# Side-chain swaps in a minibinder against a YdhG-like protein

The target was a YdhG-like domain-containing protein from unclassified bacteria.

Target sequence: MNKYETVEKYIASQPSKQSEILQKIRELVKAEMPDAEEAMGYGVASFRLNGKPLLYYAAFKNHIGIYPVPKADGKLADEIKKYQTGKGTMQFILDKPIPYNFIKSLVRARRDENITR

Starting minibinder sequence: GLSEEEEEKFEEELEEFVTLVEFLKEILKEIREAGDLKAEISMLKIRIKMFKEELEKKKDTNKRATKFLKEVIKAFEERVKILEKKLAAQ

Predicted starting complex, target first:
Amino acid sequence: MNKYETVEKYIASQPSKQSEILQKIRELVKAEMPDAEEAMGYGVASFRLNGKPLLYYAAFKNHIGIYPVPKADGKLADEIKKYQTGKGTMQFILDKPIPYNFIKSLVRARRDENITR
Amino acid sequence: GLSEEEEEKFEEELEEFVTLVEFLKEILKEIREAGDLKAEISMLKIRIKMFKEELEKKKDTNKRATKFLKEVIKAFEERVKILEKKLAAQ
Repeated sequence: MNKYETVEKYIASQPSKQSEILQKIRELVKAEMPDAEEAMGYGVASFRLNGKPLLYYAAFKNHIGIYPVPKADGKLADEIKKYQTGKGTMQFILDKPIPYNFIKSLVRARRDENITR
Repeated sequence: GLSEEEEEKFEEELEEFVTLVEFLKEILKEIREAGDLKAEISMLKIRIKMFKEELEKKKDTNKRATKFLKEVIKAFEERVKILEKKLAAQ
């Protein structure tokens, strides 16, 4: 039908470097939250938890985008400022180290928002 | 009118849709810059379908979110019409 029917096909269709990073993000979310449901959402890779959106993640020419920015304070909020562009999106430049431990913290923060909402 | 709690929830929900659309437009911008008309049409149609589904869920609850989603759908549908004319002219 189209190349974005599944998250696996979407990731495989991306350039090698973006594909590798997206796959690592996919695997860390699966490991952190085995009950999260992966699906294509609005034409990009996503996870849902208990029927609510957890995150969207996508390849761009020169970066990886992650949406949404979670509500945060303290150390996590300071770290978010390093990557945030616009109101709801974070960008991770391909030519810089990808901060997977920080991304894990974002996912946990999003889970916590979904529980209190 | 709405209670203070209901108003806060509705504003939060609207803001989530606004920021989601901003994120999705960034992805569309790269497809548009690459000049792939078929890919852009396909992505827009996927998004129109999903936003219409979301609109059905909201039609009796959050009128501000409903209004915003209708405007997004209309804009995307107009873009699809323009692109389909371009494609047919090639």

All structures and changes in binding described here were predicted by computer, not measured.

## The first helix and its neighbor around target Tyr42

The first variant swapped binder glutamate 30 to serine. Glu30, on the first helix, lay against target Phe60 and Lys61 and hydrogen-bonded to the Lys61 backbone. The predicted outcome for engagement of the target was essentially no change, so the starting design remained the template, the design on which the next swap was made. Ser30 kept only Phe60. The binder moved, loosening its hold on target Tyr67 while its Glu22 bonded to the target's Lys87 backbone, which may have offset the losses.

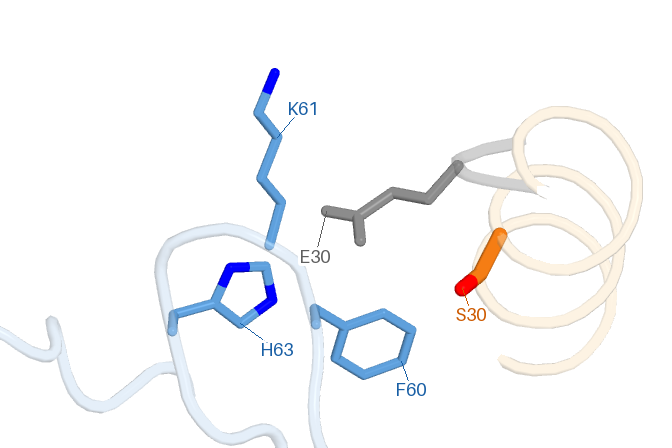
Glutamate 30 to serine beside target Phe60, Lys61 and His63, with the old side chain gray, the new one orange and target residues blue. Each close-up shows one of several predicted models, with close polar atoms joined by dashes; a bond that most other predictions lack is treated as absent in the text.

Leucine 24 to asparagine changed a first-helix residue that rested on Tyr42, in a loop of the target. This variant's predicted affinity decreased. Asn24 still reached Tyr42, but the binder shifted and lost contacts with target Tyr67 and Tyr56. A polar amide was probably a poor substitute for leucine against an aromatic ring.

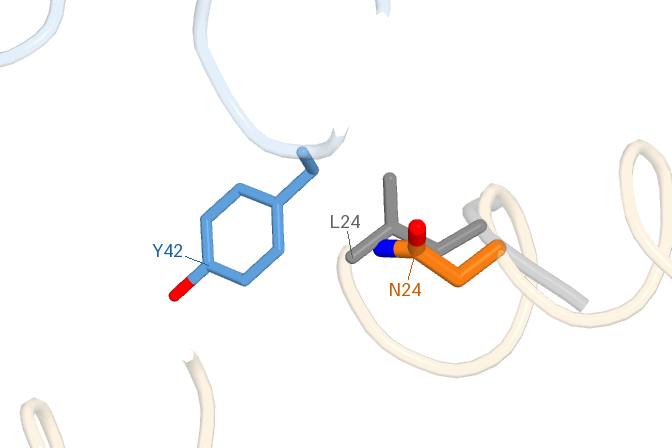
Leucine 24 to asparagine, with target Tyr42.

Leucine 24 to methionine offered the same tyrosine a longer, more flexible hydrophobic chain. Once this swap was made, the modelled interaction was undermined. Met24 touched Tyr42, but binder Ile27 lost target Ala58. Hydrophobicity alone was apparently not enough, and leucine's shape seemed to matter too.

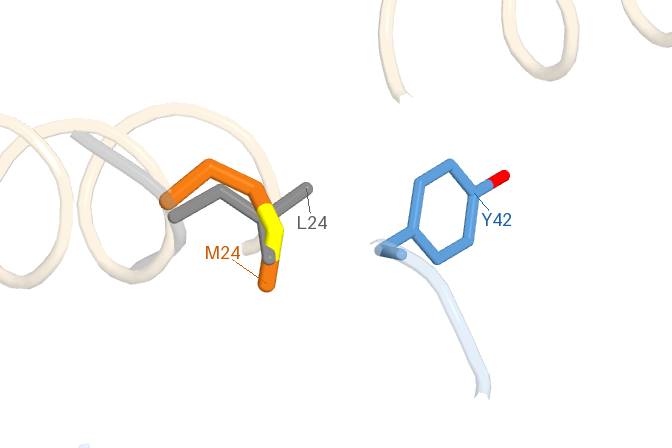
Leucine 24 to methionine, next to target Tyr42.

On the second helix, glutamate 54 to aspartate shortened a side chain that only grazed target Tyr42. Carrying it, the binder was expected to attach about as firmly as before, and the template stayed. Asp54 formed a hydrogen bond to Tyr42. Such a bond at the rim may add little, since water can satisfy the same groups.

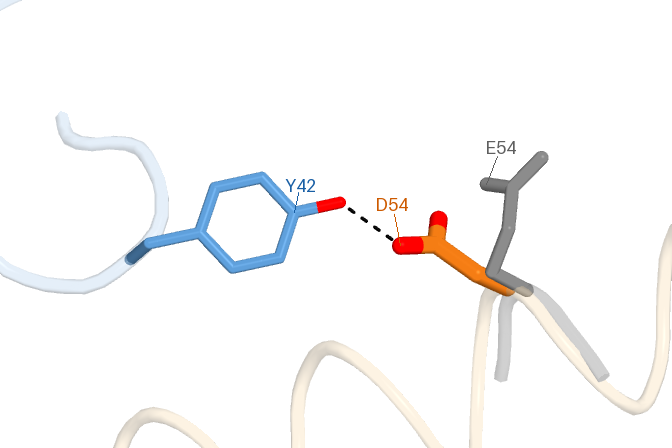
Glutamate 54 to aspartate, with target Tyr42.

Glutamate 16 to alanine removed a first-helix carboxylate that formed a salt bridge with target Arg117; the residue's backbone also hydrogen-bonded to target Tyr67. Predicted binding of this mutant was greatly diminished. No reliable placement on the target emerged, so new contacts could not be read. Alanine retains the backbone, which made the missing charge pair the likelier cause.

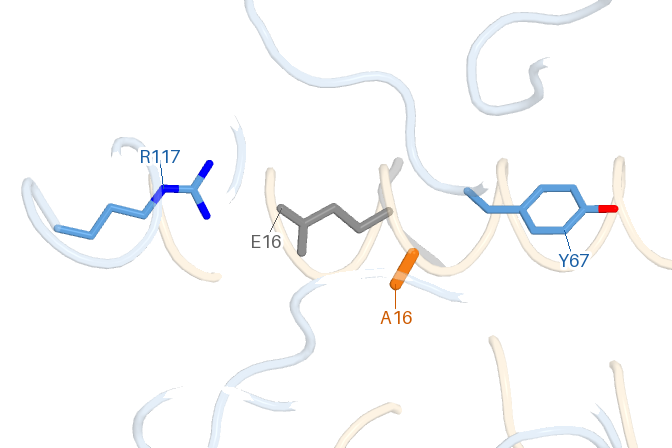
Glutamate 16 to alanine, with target Tyr67 and Arg117.

Leucine 24 to phenylalanine put a ring where leucine met target Tyr42. Computed affinity after the swap was reduced. Phe24 kept that contact, but the binder was displaced, and its Glu16 and Thr19 lost their hydrogen bonds to target Tyr67. With polar, flexible and bulky replacements all doing worse, leucine seemed to fit this space best.

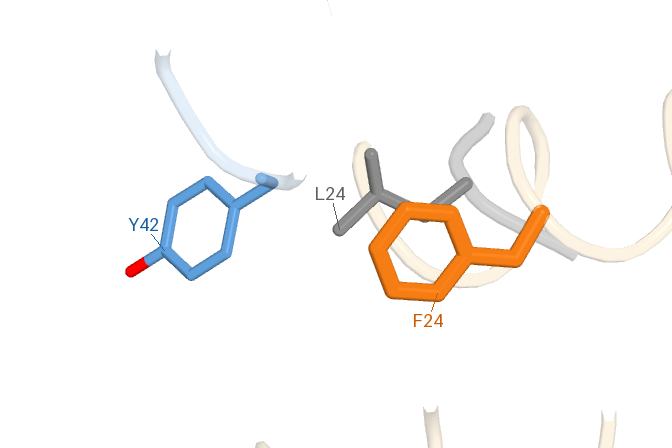
Leucine 24 to phenylalanine, beside target Tyr42.

Phenylalanine 51 to leucine took away a second-helix ring that leaned on target Tyr42. The predicted outcome for engagement was a loss. Leu51 hardly reached the tyrosine, and binder Ile27 came away from target Val44 and Ala58. The reach and broad face of the ring were probably needed here.

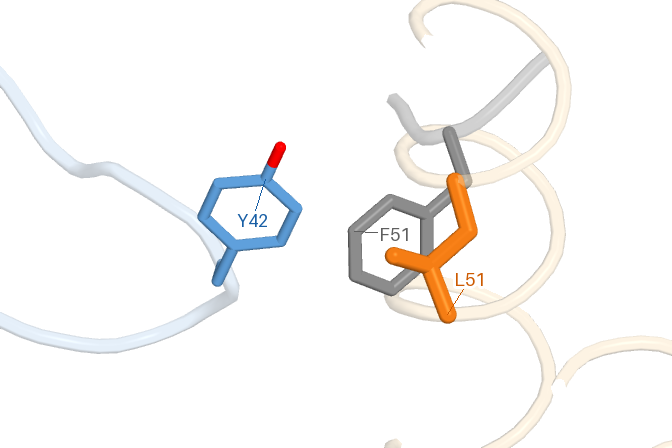
Phenylalanine 51 to leucine, with target Tyr42.

## The Phe60 patch and the flank of Tyr42

Isoleucine 27 to leucine moved the branch in a first-helix side chain that touched target Val44, Ala58 and Phe60. The variant's predicted affinity increased, and it became the template. Leu27 kept only Phe60, and binder Lys57 came close to the like-charged target Arg48. These contacts did not explain the gain, though leucine's greater preference for helices may have contributed.

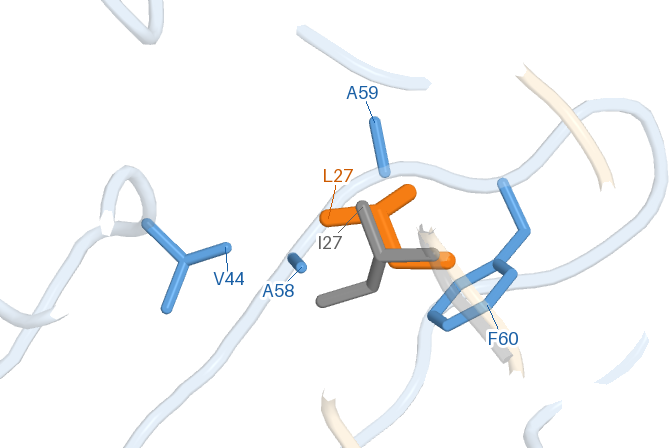
Isoleucine 27 to leucine, among target Val44, Ala58, Ala59 and Phe60.

Glutamate 26 to aspartate, made with Leu27 in place, shortened a first-helix residue that had lain against target Phe60 in the starting design. Once it was made, the predicted interaction was severely undermined, and the binder's position became uncertain. Aspartate keeps the charge but has less carbon chain to offer a ring and is less at home in a helix; either could have been responsible.

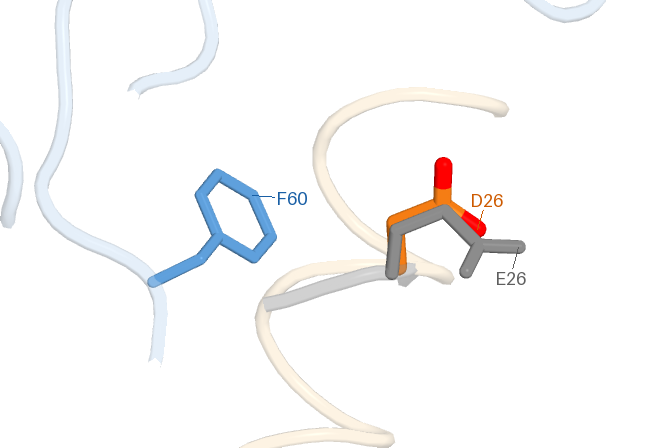
Glutamate 26 to aspartate near target Phe60, with the variant laid onto the earlier design's pose.

Phenylalanine 51 to isoleucine replaced the ring at target Tyr42 with a chain that branches near the backbone. Carrying it, the binder was expected to attach far less firmly. No trustworthy arrangement of the complex was found. Together with the leucine result, this suggested that smaller aliphatic groups could not stand in for Phe51.

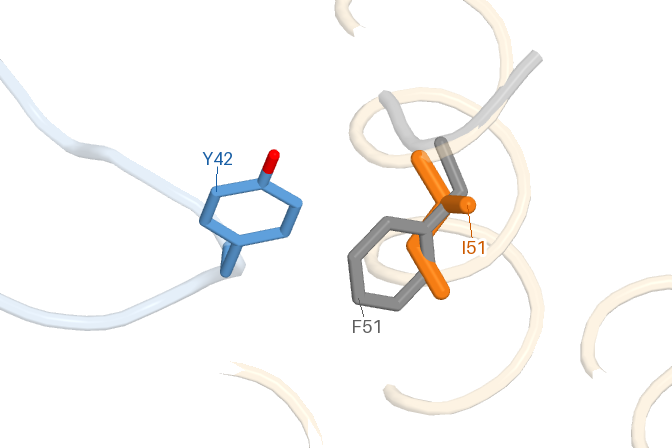
Phenylalanine 51 to isoleucine near target Tyr42, with the variant superimposed on the earlier design's pose.

Phenylalanine 23 to isoleucine altered a central first-helix residue that touched target Tyr56, Phe60, Gly65, Tyr67 and Thr89. The mutant's predicted binding was roughly preserved, and the template was unchanged. Ile23 met target Tyr42, Val44, Tyr56 and Tyr67 as the binder slid. Salt bridges changed hands: binder Glu12 took over target Arg117 from Glu16, and binder Glu15 took over target Lys71. This rearrangement may have compensated for the missing ring.

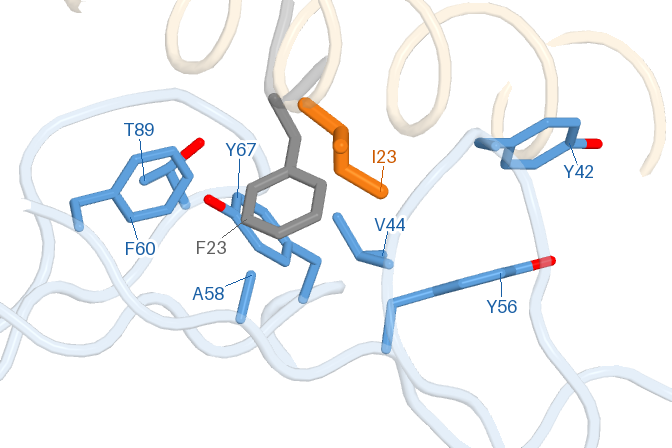
Phenylalanine 23 to isoleucine, with target Tyr42, Val44, Tyr56, Ala58, Phe60, Tyr67 and Thr89.

Methionine 50 to phenylalanine enlarged a second-helix residue lying over target Gly41 and Tyr42. Predicted affinity after this swap improved, and Phe50 joined Leu27 in the template. The ring kept both partners, binder Met43 and Ile46 gained contact with target Tyr4, and binder Phe23 left target Tyr56. Glycine leaves the backbone exposed, so a flat, rigid ring plausibly covered this loop better than methionine did.

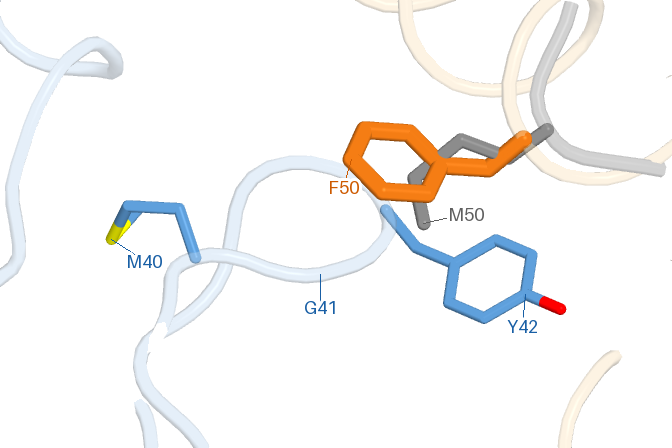
Methionine 50 to phenylalanine, over target Met40, Gly41 and Tyr42.

Phenylalanine 23 to isoleucine was then tried on this template, where Phe23 touched target Val44, Phe60, Gly65, Tyr67 and Thr89. The predicted outcome for engagement was a loss. Ile23 found the same partners as in the earlier attempt, but the binder sat in a different orientation from the template's. Perhaps the rearrangement isoleucine required suited Phe50 less well. A swap tolerated in one background did not carry over to the next.

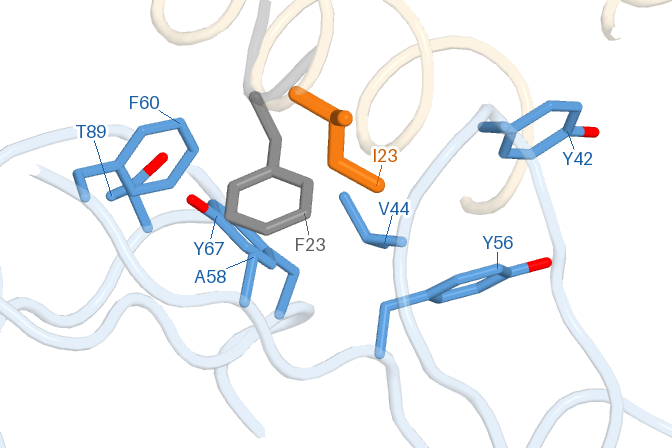
Phenylalanine 23 to isoleucine in the Phe50 background, with target Tyr42, Val44, Tyr56, Ala58, Phe60, Tyr67 and Thr89.

Arginine 47 to methionine removed a charge from the second helix, where Arg47 rested on target Tyr42 and hydrogen-bonded to its backbone. The variant's computed affinity increased, so Met47 was carried forward with Leu27 and Phe50. It stayed against Tyr42 without the hydrogen bond, while binder Leu27 lost a contact it had by then made with target Ala58. Methionine probably supplied the useful nonpolar surface without the cost of partly burying a charge.

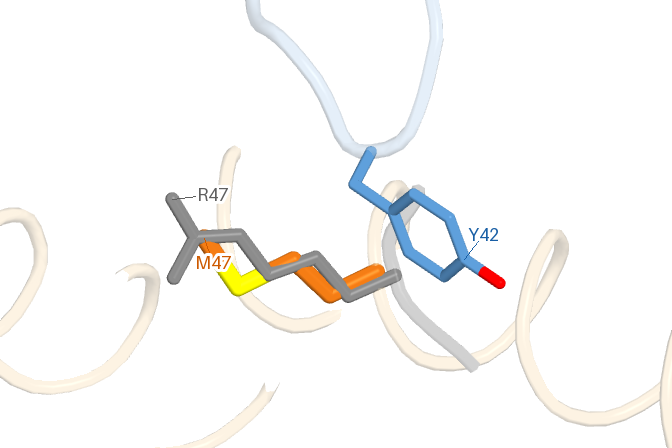
Arginine 47 to methionine, beside target Tyr42.

## Along the first helix, from target Tyr67 to Lys61

Leucine 20 to alanine trimmed a side chain that bridged target Tyr42 and Tyr67, at a residue whose backbone also bonded to Tyr67. Once the swap was made, the modelled interaction was sharply undermined. Ala20 touched only Tyr67, and binder Glu16 and Thr19 lost their hydrogen bonds to that tyrosine as well. Leucine likely both filled the gap between the rings and steadied the neighboring polar contacts.

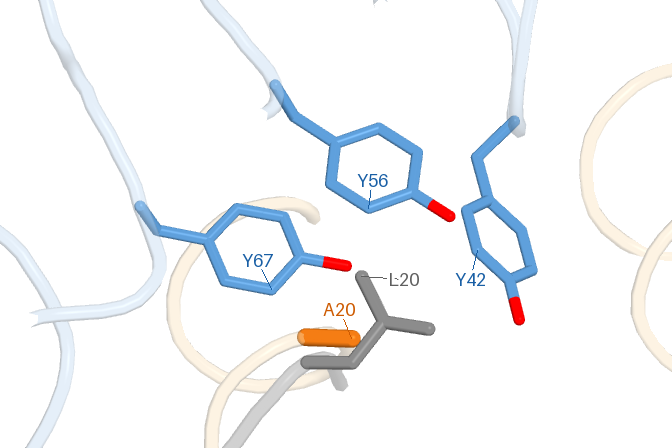
Leucine 20 to alanine, with target Tyr42, Tyr56 and Tyr67.

Glutamate 30 to arginine reversed the charge of the residue that met target Phe60 and Lys61 and bonded to the Lys61 backbone. Carrying it, the binder was expected to attach much less firmly. Arg30 kept Phe60 and bonded to the backbone of target Ala59 instead. Serine had also given up Lys61 without a penalty, so the likelier problem was a long, positive side chain next to that lysine.

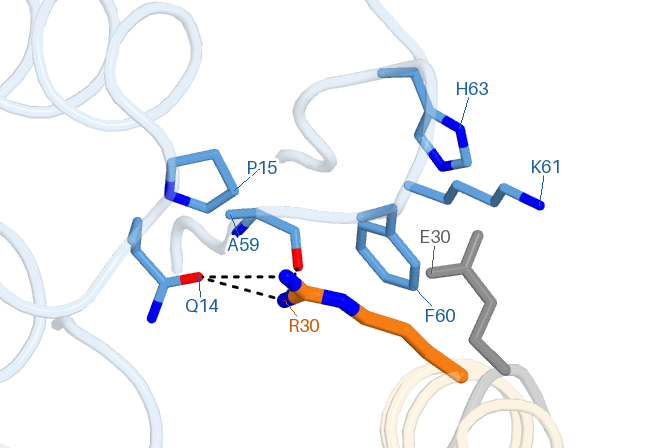
Glutamate 30 to arginine, with target Gln14, Pro15, Ala59, Phe60, Lys61 and His63.

Leucine 27 to valine shrank a side chain that touched target Phe60. Predicted binding of this mutant was about preserved, and the template kept leucine. Val27 reached target Val44 as well as Phe60, and binder Phe23 regained target Tyr56. Valine branches near the backbone just as isoleucine does, so branching or helix preference alone could not account for the results at this position.

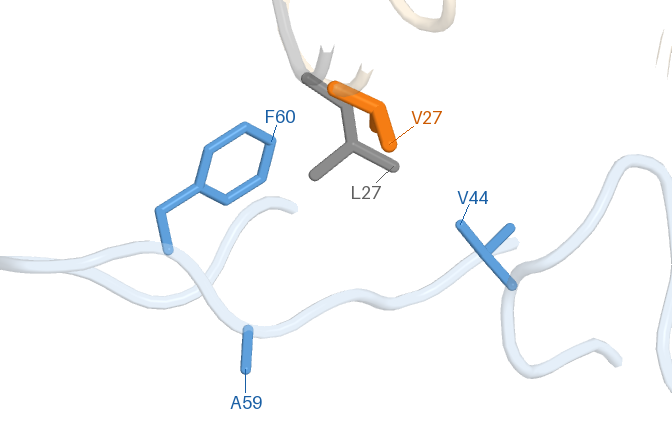
Leucine 27 to valine, near target Val44, Ala59 and Phe60.

Leucine 28 to threonine changed a first-helix residue with no consistent contact with the target. Predicted affinity after the swap was greatly reduced. Thr28 made no lasting contact either, and binder Lys57 moved away from target Arg48, which did not explain the drop. Leu28 may have supported the binder's own core, where a smaller, polar residue would hold the helices less well.

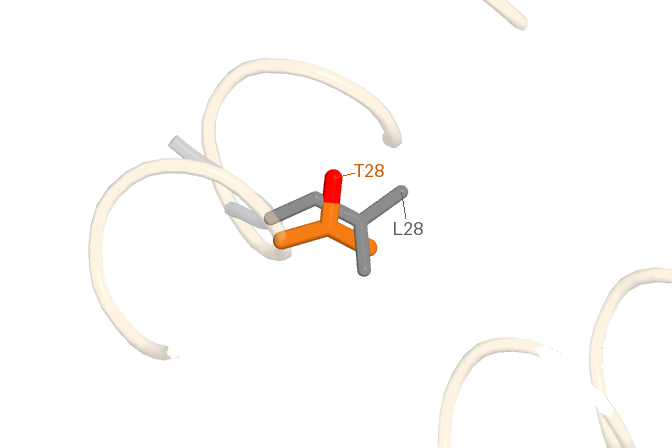
Leucine 28 to threonine, with no target residue close enough to be drawn.

## The complex as a whole

The best design combined isoleucine 27 to leucine, methionine 50 to phenylalanine and arginine 47 to methionine. It was predicted to bind far better than the starting design, with a confidently modelled interface.

Final minibinder sequence: GLSEEEEEKFEEELEEFVTLVEFLKELLKEIREAGDLKAEISMLKIMIKFFKEELEKKKDTNKRATKFLKEVIKAFEERVKILEKKLAAQ

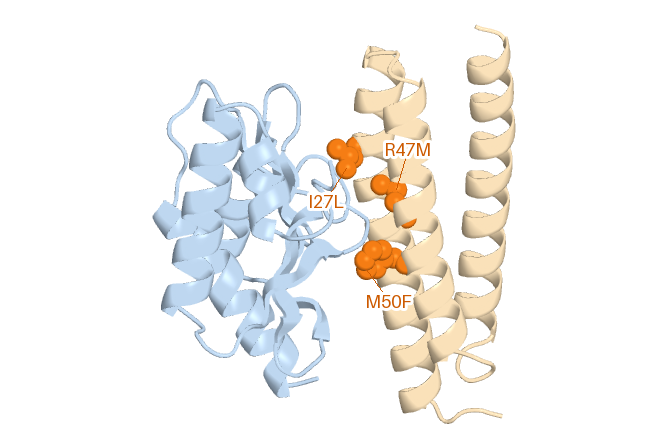
The whole final complex, with the target pale blue, the binder pale orange and the side chains that differ from the start as orange spheres.

The predictions favored a hydrophobic collar around target Tyr42, formed by binder Leu20, Leu24, Ile46, Met47, Phe50 and Phe51. Rings did best at 50 and 51, uncharged methionine beat arginine at 47, and leucine outperformed every alternative tried at 24. Leu20 also linked this collar to target Tyr67, where binder Glu16 and Thr19 made hydrogen bonds.

Toward target Phe60, the predictions favored keeping phenylalanine at binder position 23, with leucine or valine at 27 and glutamate at 26. Acidic binder residues faced the target's basic rim: Glu12 with Lys71, Glu15 with Lys87, Glu16 with Arg117 and Glu30 with Lys61. Of the two tested, Glu16 appeared important, while position 30 had tolerated serine in the starting design.

The largest predicted losses marked what to avoid in the binder: cutting Glu16 or Leu20 back to alanine, shortening Glu26 to aspartate, putting isoleucine at 51 or arginine at 30, and replacing Leu28 with threonine, even though that leucine lay outside the interface.